A minibinder for an FtsQ/DivIB domain

The surface this binder covers combines a helical stretch, a beta strand and the neighbouring loops. It belongs to a cell division protein with an FtsQ/DivIB C-terminal domain, from unclassified Gammaproteobacteria. All structures and binding changes here are computed, and none has been confirmed by measurement.

Target sequence: MLHKNLLLISLLFFTSLSLGKSYEININFESGFEYKSQKEFVDNIHLSKSKKEMEYLINDQDWIKKYSIRYKPFSKKVFINIANREPIFIFNETYFYDRDLNKFNFDQSKKNLIMVKGPIDDLRQVIKLINIIESTAPIQFKINSINYSYVNGWDIKSKNTLIRFGNELTKKRFNNYQKTVNYLLEISKIPSIIDVRYKDGVALNYGKQ

Starting binder, 73 residues: MLDDEDSPYALLLFVKVNGKEKLLIVRPDVYVEPDKVMELLDPDVIYVNTEGDETIKVRYNPDAPGGFEEVKD

The two are predicted to dock like this:
Amino acid sequence: MLHKNLLLISLLFFTSLSLGKSYEININFESGFEYKSQKEFVDNIHLSKSKKEMEYLINDQDWIKKYSIRYKPFSKKVFINIANREPIFIFNETYFYDRDLNKFNFDQSKKNLIMVKGPIDDLRQVIKLINIIESTAPIQFKINSINYSYVNGWDIKSKNTLIRFGNELTKKRFNNYQKTVNYLLEISKIPSIIDVRYKDGVALNYGKQ
Amino acid sequence: MLDDEDSPYALLLFVKVNGKEKLLIVRPDVYVEPDKVMELLDPDVIYVNTEGDETIKVRYNPDAPGGFEEVKD
């Protein structure tokens, strides 16, 4: 009696170890931006057992914009296409924002994103600043951060230059910035400060910051 | 002094000379706010402006259209 029960337990254990054909799961990401949470997501997808479970995992990710799942039962393959959301900045270390100002949860992925900080009520002003700088000289003045304060107004930092726009983002200040950058590119001499806060001119500082 | 080439400061003024916008570059030895530099301009001083490969000389003249006139020599 006992030996039959031990044999049955051994057989069940052996059969559970030999169970399972699985589908080969292939995941393709259409976006260039790589989220830190992607690796764990990929690992979890490979452990899923159904389309419904895969859809649950996908829908749990704030950074996924669109997806499709295709079964090929004859070859026992699953193909998952994922389109990632494309962030451009992180606001107060709380949310990602894309260029249309759609927000989604920040997962600590900071690589090549603009850091935006301050008491900002209208994020459309951030987009205006990004557009002006990127349309003028995006390589020489690649934006690292944008800071707003009630005292200083808008300050933009690139690698080597602080750009000061002040409290009001006027067309004249944007025009003065663009004229100044055109001059700076011609002479190939990049200052440490570009200060466009003034009506009749632009102040430059070539000193070490 | 408004033309100190060793200074870390530069002021860019967008002025009109003969109805055309020109860039005037001033290199003070101390910081001067751009909005206040017009109060420091001296009609007896010749200012040098560079536009691309061309250098022009201008004089402050409050009676000229745009406040500046070209000096030819």

Every substitution is in the binder, and each variant is compared with the baseline, the best design up to that point.

1. Q: Would Met38Ala disrupt binding to the target? A: Yes, predicted binding is severely disrupted, and the binder has no reliable placement. Met38 sits in a binder loop and makes no lasting contact with the target, so the contacts do not explain the loss.

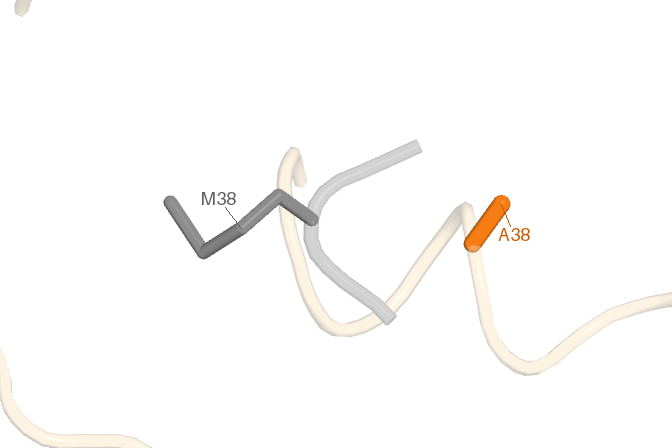
Met38Ala, with the variant laid onto the earlier pose and no target residue near enough to draw; close-ups show the old side chain in gray, the new in orange and target residues in blue. Only one of the repeated predictions is pictured each time, with dashes for its possible hydrogen bonds; the text follows the consensus of the predictions, so the two can differ.

2. Q: Does binding rise after Ile25Val? A: Yes, it is predicted to rise. In the binder's second strand, both side chains rest against the target's helical Tyr183. Valine keeps the branched, nonpolar shape with one carbon fewer and may fit the ring more comfortably. Ile25Val enters the baseline.

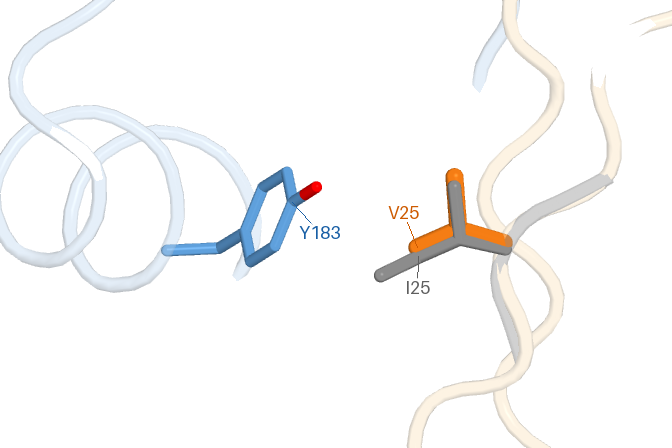
Ile25Val beside the target's Tyr183.

3. Q: Compared with the baseline, does Glu21Trp improve binding? A: No, predicted binding declines sharply. Glu21, in the binder's second strand, lies against the target's Lys179 and forms a salt bridge with it. Tryptophan is bulky and uncharged, and losing the charge pair may be why no convincing complex emerges.

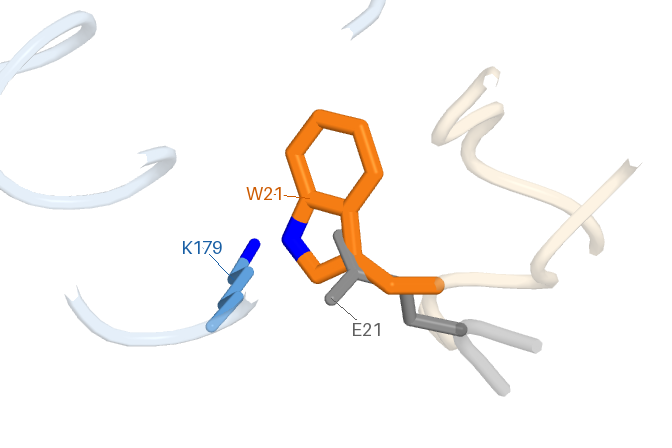
Glu21Trp beside the target's Lys179.

4. Q: Does Ala10Phe strengthen binding? A: No, modelled binding gets much weaker. Ala10, in the binder's first strand, touches the target's Leu204 and shares a backbone hydrogen bond with it. Phenylalanine keeps both interactions and also reaches the target's Tyr183 and Tyr206. Added contact is evidently no guarantee of a gain, and these contacts leave the drop unexplained.

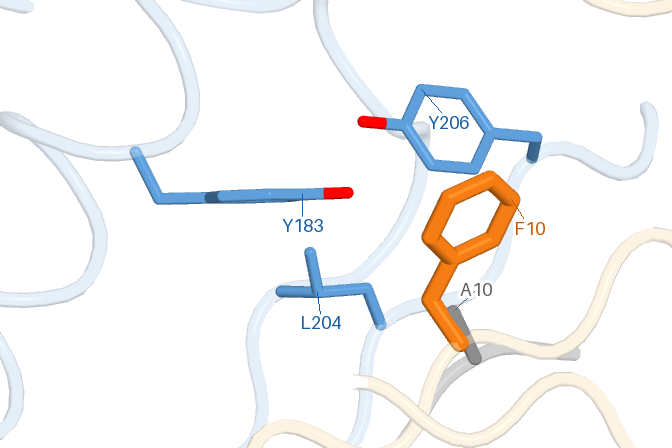
Ala10Phe with the target's Tyr183, Leu204 and Tyr206.

5. Q: Should Glu33Leu be a priority when choosing binders to make? A: No, predicted binding falls. The binder's loop residue Glu33 leans on the target's Tyr198, whereas leucine finds no stable partner. The pose shifts, and the binder's Pro34 also leaves Tyr198. The binder's Asp35 gains a backbone hydrogen bond to that tyrosine, and its Met38 meets the target's Tyr198 and Gly201, apparently without making up the loss.

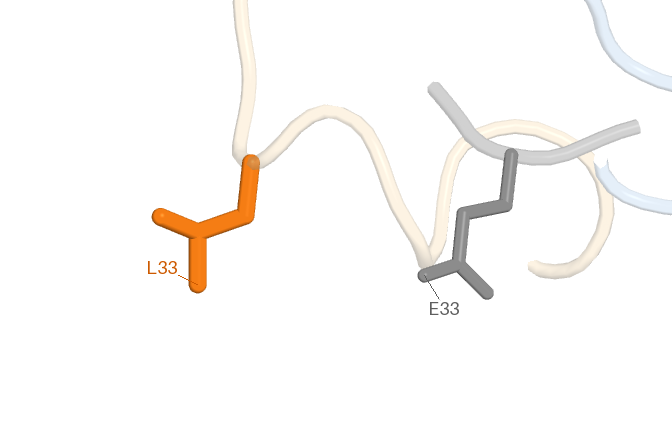
Glu33Leu, with the old binder laid onto the new pose and no target residue near enough to draw.

6. Q: Would Leu23Glu disrupt binding? A: Yes, the prediction is for weaker binding. Leu23, in the binder's second strand, packs against the target's Tyr183. Glutamate gives this up and only grazes the target's Lys179, while the binder's Leu12 loses the target's Leu204. A charge seems poorly suited to this nonpolar cluster.

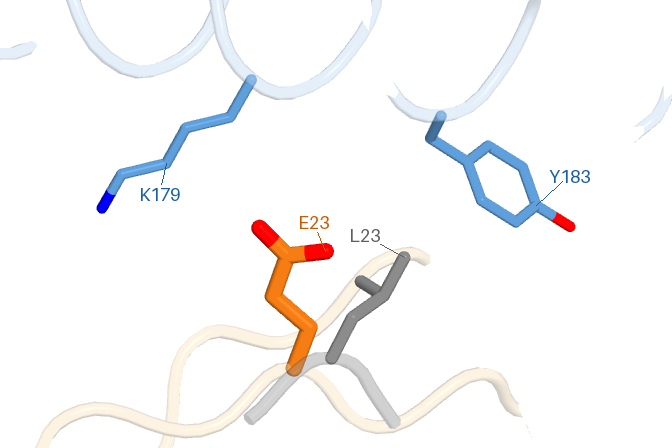
Leu23Glu with the target's Lys179 and Tyr183.

7. Q: Does binding rise after Tyr9Val? A: No, computed binding falls. Tyr9, in the binder's first strand, lies against the target's Asn205, but valine only brushes Leu204 and Asn205. Although valine favors strands, it is probably too short to replace the ring here.

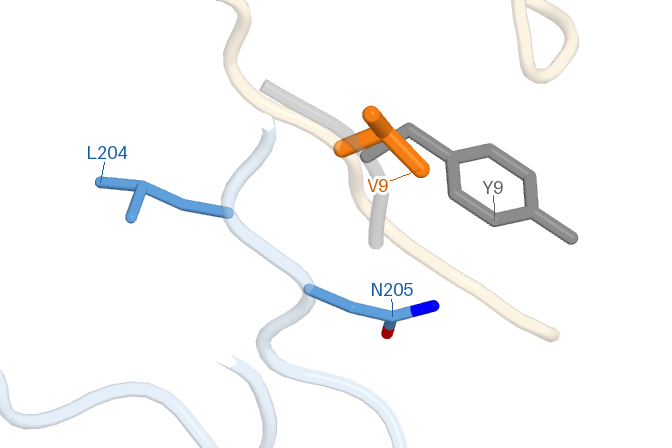
Tyr9Val with the target's Leu204 and Asn205.

8. Q: Does the Asp53Glu variant bind better than the baseline? A: No, predicted binding is on a par. The binder's loop residue Asp53 touches the target's Glu186, and the longer glutamate still leaves a negative charge near that acid. The chemistry changes little, and the baseline keeps Asp53.

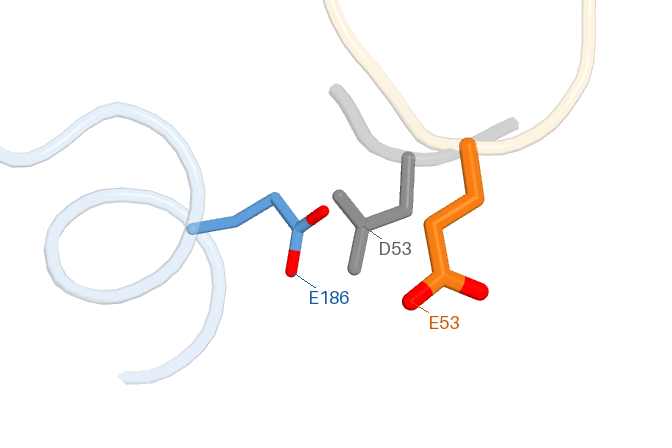
Asp53Glu beside the target's Glu186.

9. Q: Does Glu21Arg + Pro34Gln strengthen binding? A: No, predicted binding is far weaker, with no dependable pose. Arginine puts a positive charge where the binder's Glu21 pairs with the target's Lys179. Glutamine replaces a rigid loop proline that nestles against the target's Tyr198, Gly201, Val202 and Ala203. Either change could be costly, and this variant cannot separate them.

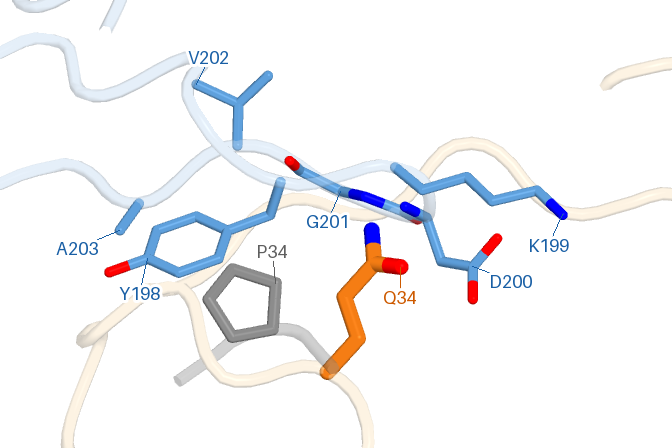
Pro34Gln, with the variant laid onto the earlier pose, beside the target's Tyr198, Lys199, Asp200, Gly201, Val202 and Ala203.

10. Q: Should Leu13Arg + Tyr31Lys be prioritized? A: No, predicted binding falls steeply, and the docking becomes uncertain. The binder's first-strand Leu13 only skims the target's Asp200 and Gly201, while its loop residue Tyr31 hydrogen-bonds to the target's Tyr198. Arginine might unsettle the binder's fold, or lysine might forfeit that bond, but neither is tested alone.

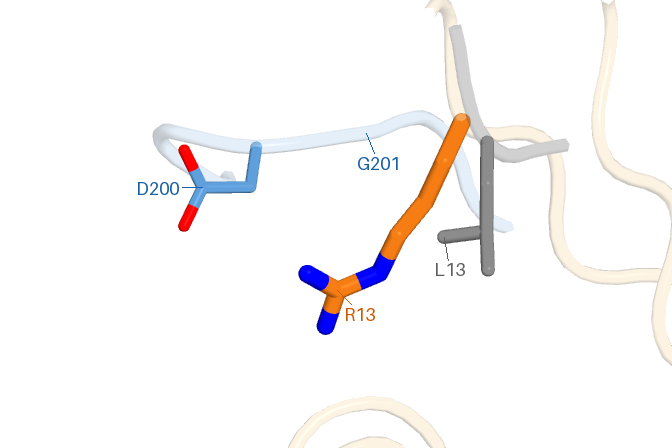
Leu13Arg with the target's Asp200 and Gly201.

11. Q: Would Arg27Gly disrupt binding? A: Yes, predicted binding suffers badly, and no trustworthy pose remains. Arg27, in a binder loop, sits near the like-charged Lys189 of the target, so its removal might have been expected to help. The contacts offer no explanation, though glycine could make the loop too flexible.

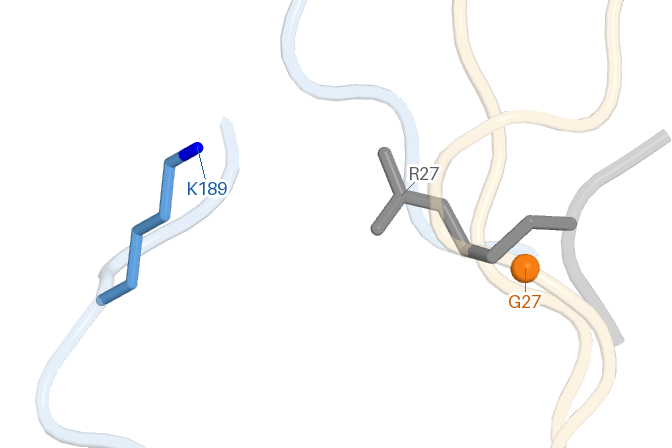
Arg27Gly beside the target's Lys189.

12. Q: Does binding rise after Gly52His? A: No, it falls a long way in the prediction, which cannot place the binder with confidence. The binder's Gly52 lies in a loop just within reach of the target's Tyr183, Glu186 and Ile187. A histidine ring may lack room there, or the loop may need a backbone shape that glycine adopts most easily.

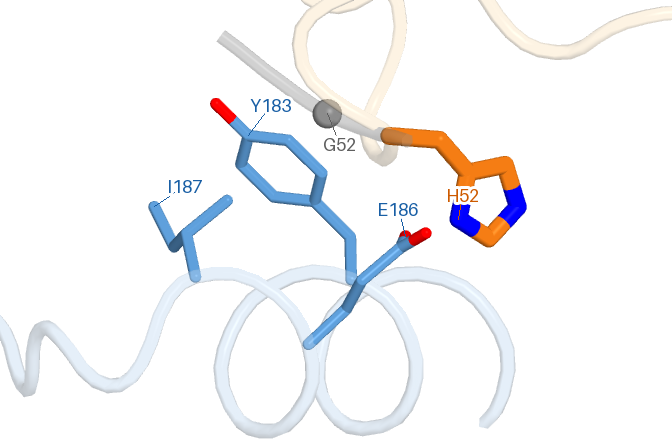
Gly52His, with the variant laid onto the earlier pose, beside the target's Tyr183, Glu186 and Ile187.

13. Q: Relative to the baseline, does Phe14Asp improve binding? A: No, modelled binding declines. Phe14, in the binder's first strand, packs against the target's Asn176, Lys179 and Val202. Aspartate exchanges this for a salt bridge with Lys179, and the binder's Asp35 gains a hydrogen bond to the backbone of the target's Asp200. The ring's broad coverage appears to be worth more than these polar links.

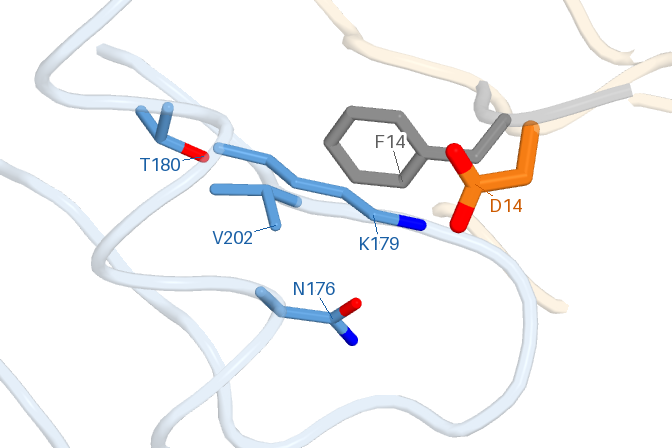
Phe14Asp with the target's Asn176, Lys179, Thr180 and Val202.

14. Q: Does Ala10Phe + Met38Ala strengthen binding? A: Yes, predicted binding strengthens, although each substitution alone is strongly unfavorable. Phe10 keeps alanine's backbone bond and packing with the target's Leu204 and adds Tyr206, this time without Tyr183. Position 38 stays clear of the target. The binder's Leu2 and Pro8 also settle against Tyr206, and its Met1 meets the target's Lys189. Gathering around Tyr206 may account for the gain, but the contacts do not show why it takes both substitutions. The pair joins the baseline.

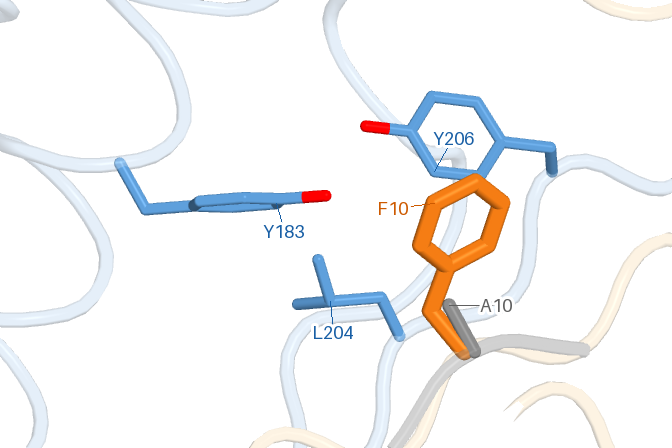
Ala10Phe, in the double variant, with the target's Tyr183, Leu204 and Tyr206.

15. Q: Should Asn49Ile be prioritized? A: Yes, binding is predicted to rise. Neither residue at this position in the binder's third strand keeps contact with the target, so the interface gives no direct explanation. Isoleucine suits strands better than asparagine and may steady the fold. It is carried forward.

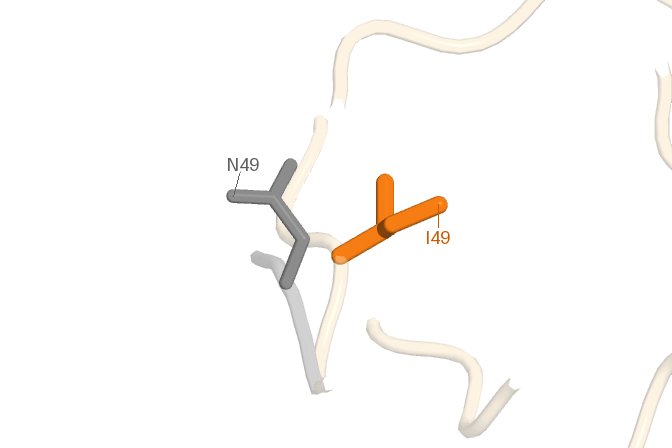
Asn49Ile, with no target residue near enough to draw.

16. Q: Would Pro8Ala + Leu12Tyr disrupt binding? A: Yes, predicted binding drops heavily. The binder's Pro8, just before the first strand, packs and shares a backbone hydrogen bond with the target's Tyr206; alanine loses both and merely grazes Leu204 and Asn205. Tyr12 keeps leucine's backbone bond to the target's Val202 and its packing with Tyr183, Val202 and Leu204, but loses Thr180. The binder's Phe10 stops packing on Leu204 and its Val25 leaves Tyr183, while its Glu21 gains packing with the target's Lys179. The nonpolar centre seems to loosen, though neither substitution can be singled out.

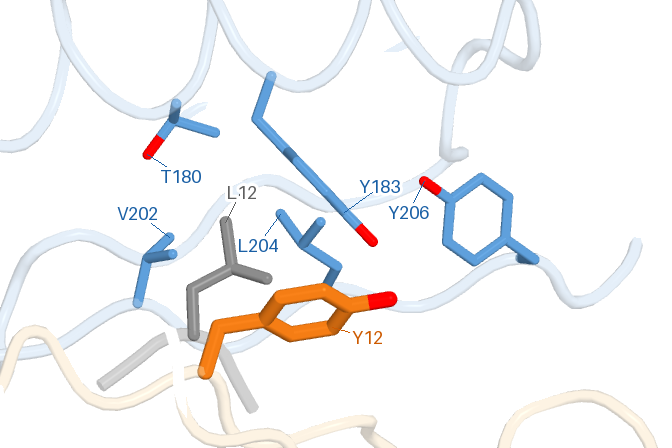
Leu12Tyr with the target's Thr180, Tyr183, Val202, Leu204 and Tyr206.

17. Q: Does binding rise after Val32Phe? A: No, computed binding falls. Phenylalanine keeps this binder loop's backbone hydrogen bond to the target's Tyr198 and adds packing with Tyr198 and Ala203. However, the binder's Leu11 loses those same partners, and its Tyr31 loses a hydrogen bond to the target's Arg197. The ring seems to displace contacts that were already useful.

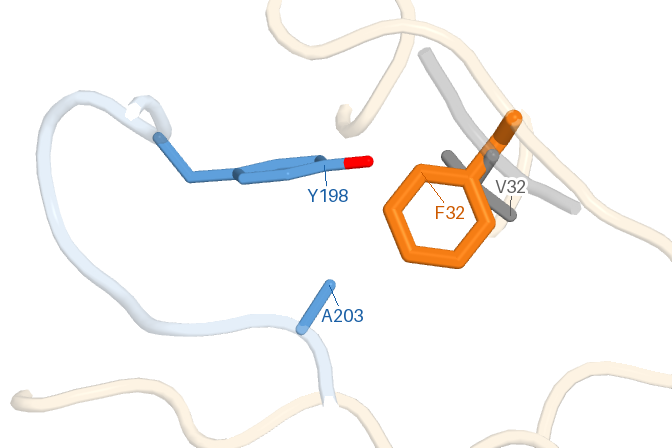
Val32Phe with the target's Tyr198 and Ala203.

The best design is variant 15, which carries Ala10Phe + Ile25Val + Met38Ala + Asn49Ile. It is predicted to bind far better than the starting binder, with a confidently modelled interface.

Final sequence: MLDDEDSPYFLLLFVKVNGKEKLLVVRPDVYVEPDKVAELLDPDVIYVITEGDETIKVRYNPDAPGGFEEVKD

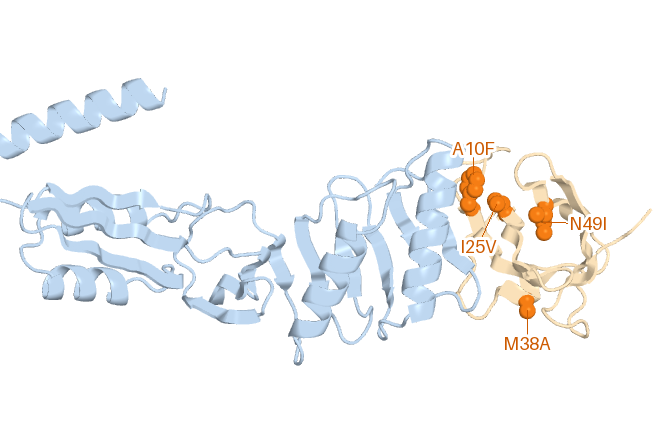
The whole final complex, with the target in pale blue, the binder in pale orange and side chains that differ from the start as orange spheres.

What does this target want from a binder? The predictions favor a strand running alongside its own, with backbone hydrogen bonds from binder positions 8, 10, 12 and 14 to the target's Tyr206, Leu204, Val202 and Asp200. On that segment they favor Pro8, an aromatic ring at 9, leucines at 11 and 12, and a ring at 14 reaching the helix. Phe10 is favored only in the company of Ala38.

On the helix, the target's Tyr183 suits the modest nonpolar side chains of binder Leu12, Leu23 and Val25, and its Lys179 suits an acid at binder position 21. The target's Arg197 and Tyr198 are held by the binder loop bearing Tyr31, a compact Val32, Pro34 and Val37. Away from the interface, isoleucine is favored at binder position 49.

The predictions discourage acids at binder positions 14 and 23, a shortened side chain at 9, added bulk at 32 or 52, and the loss of Glu21, Arg27 or Glu33. They also favor judging substitutions in combination, since changes that lower predicted binding separately can raise it together.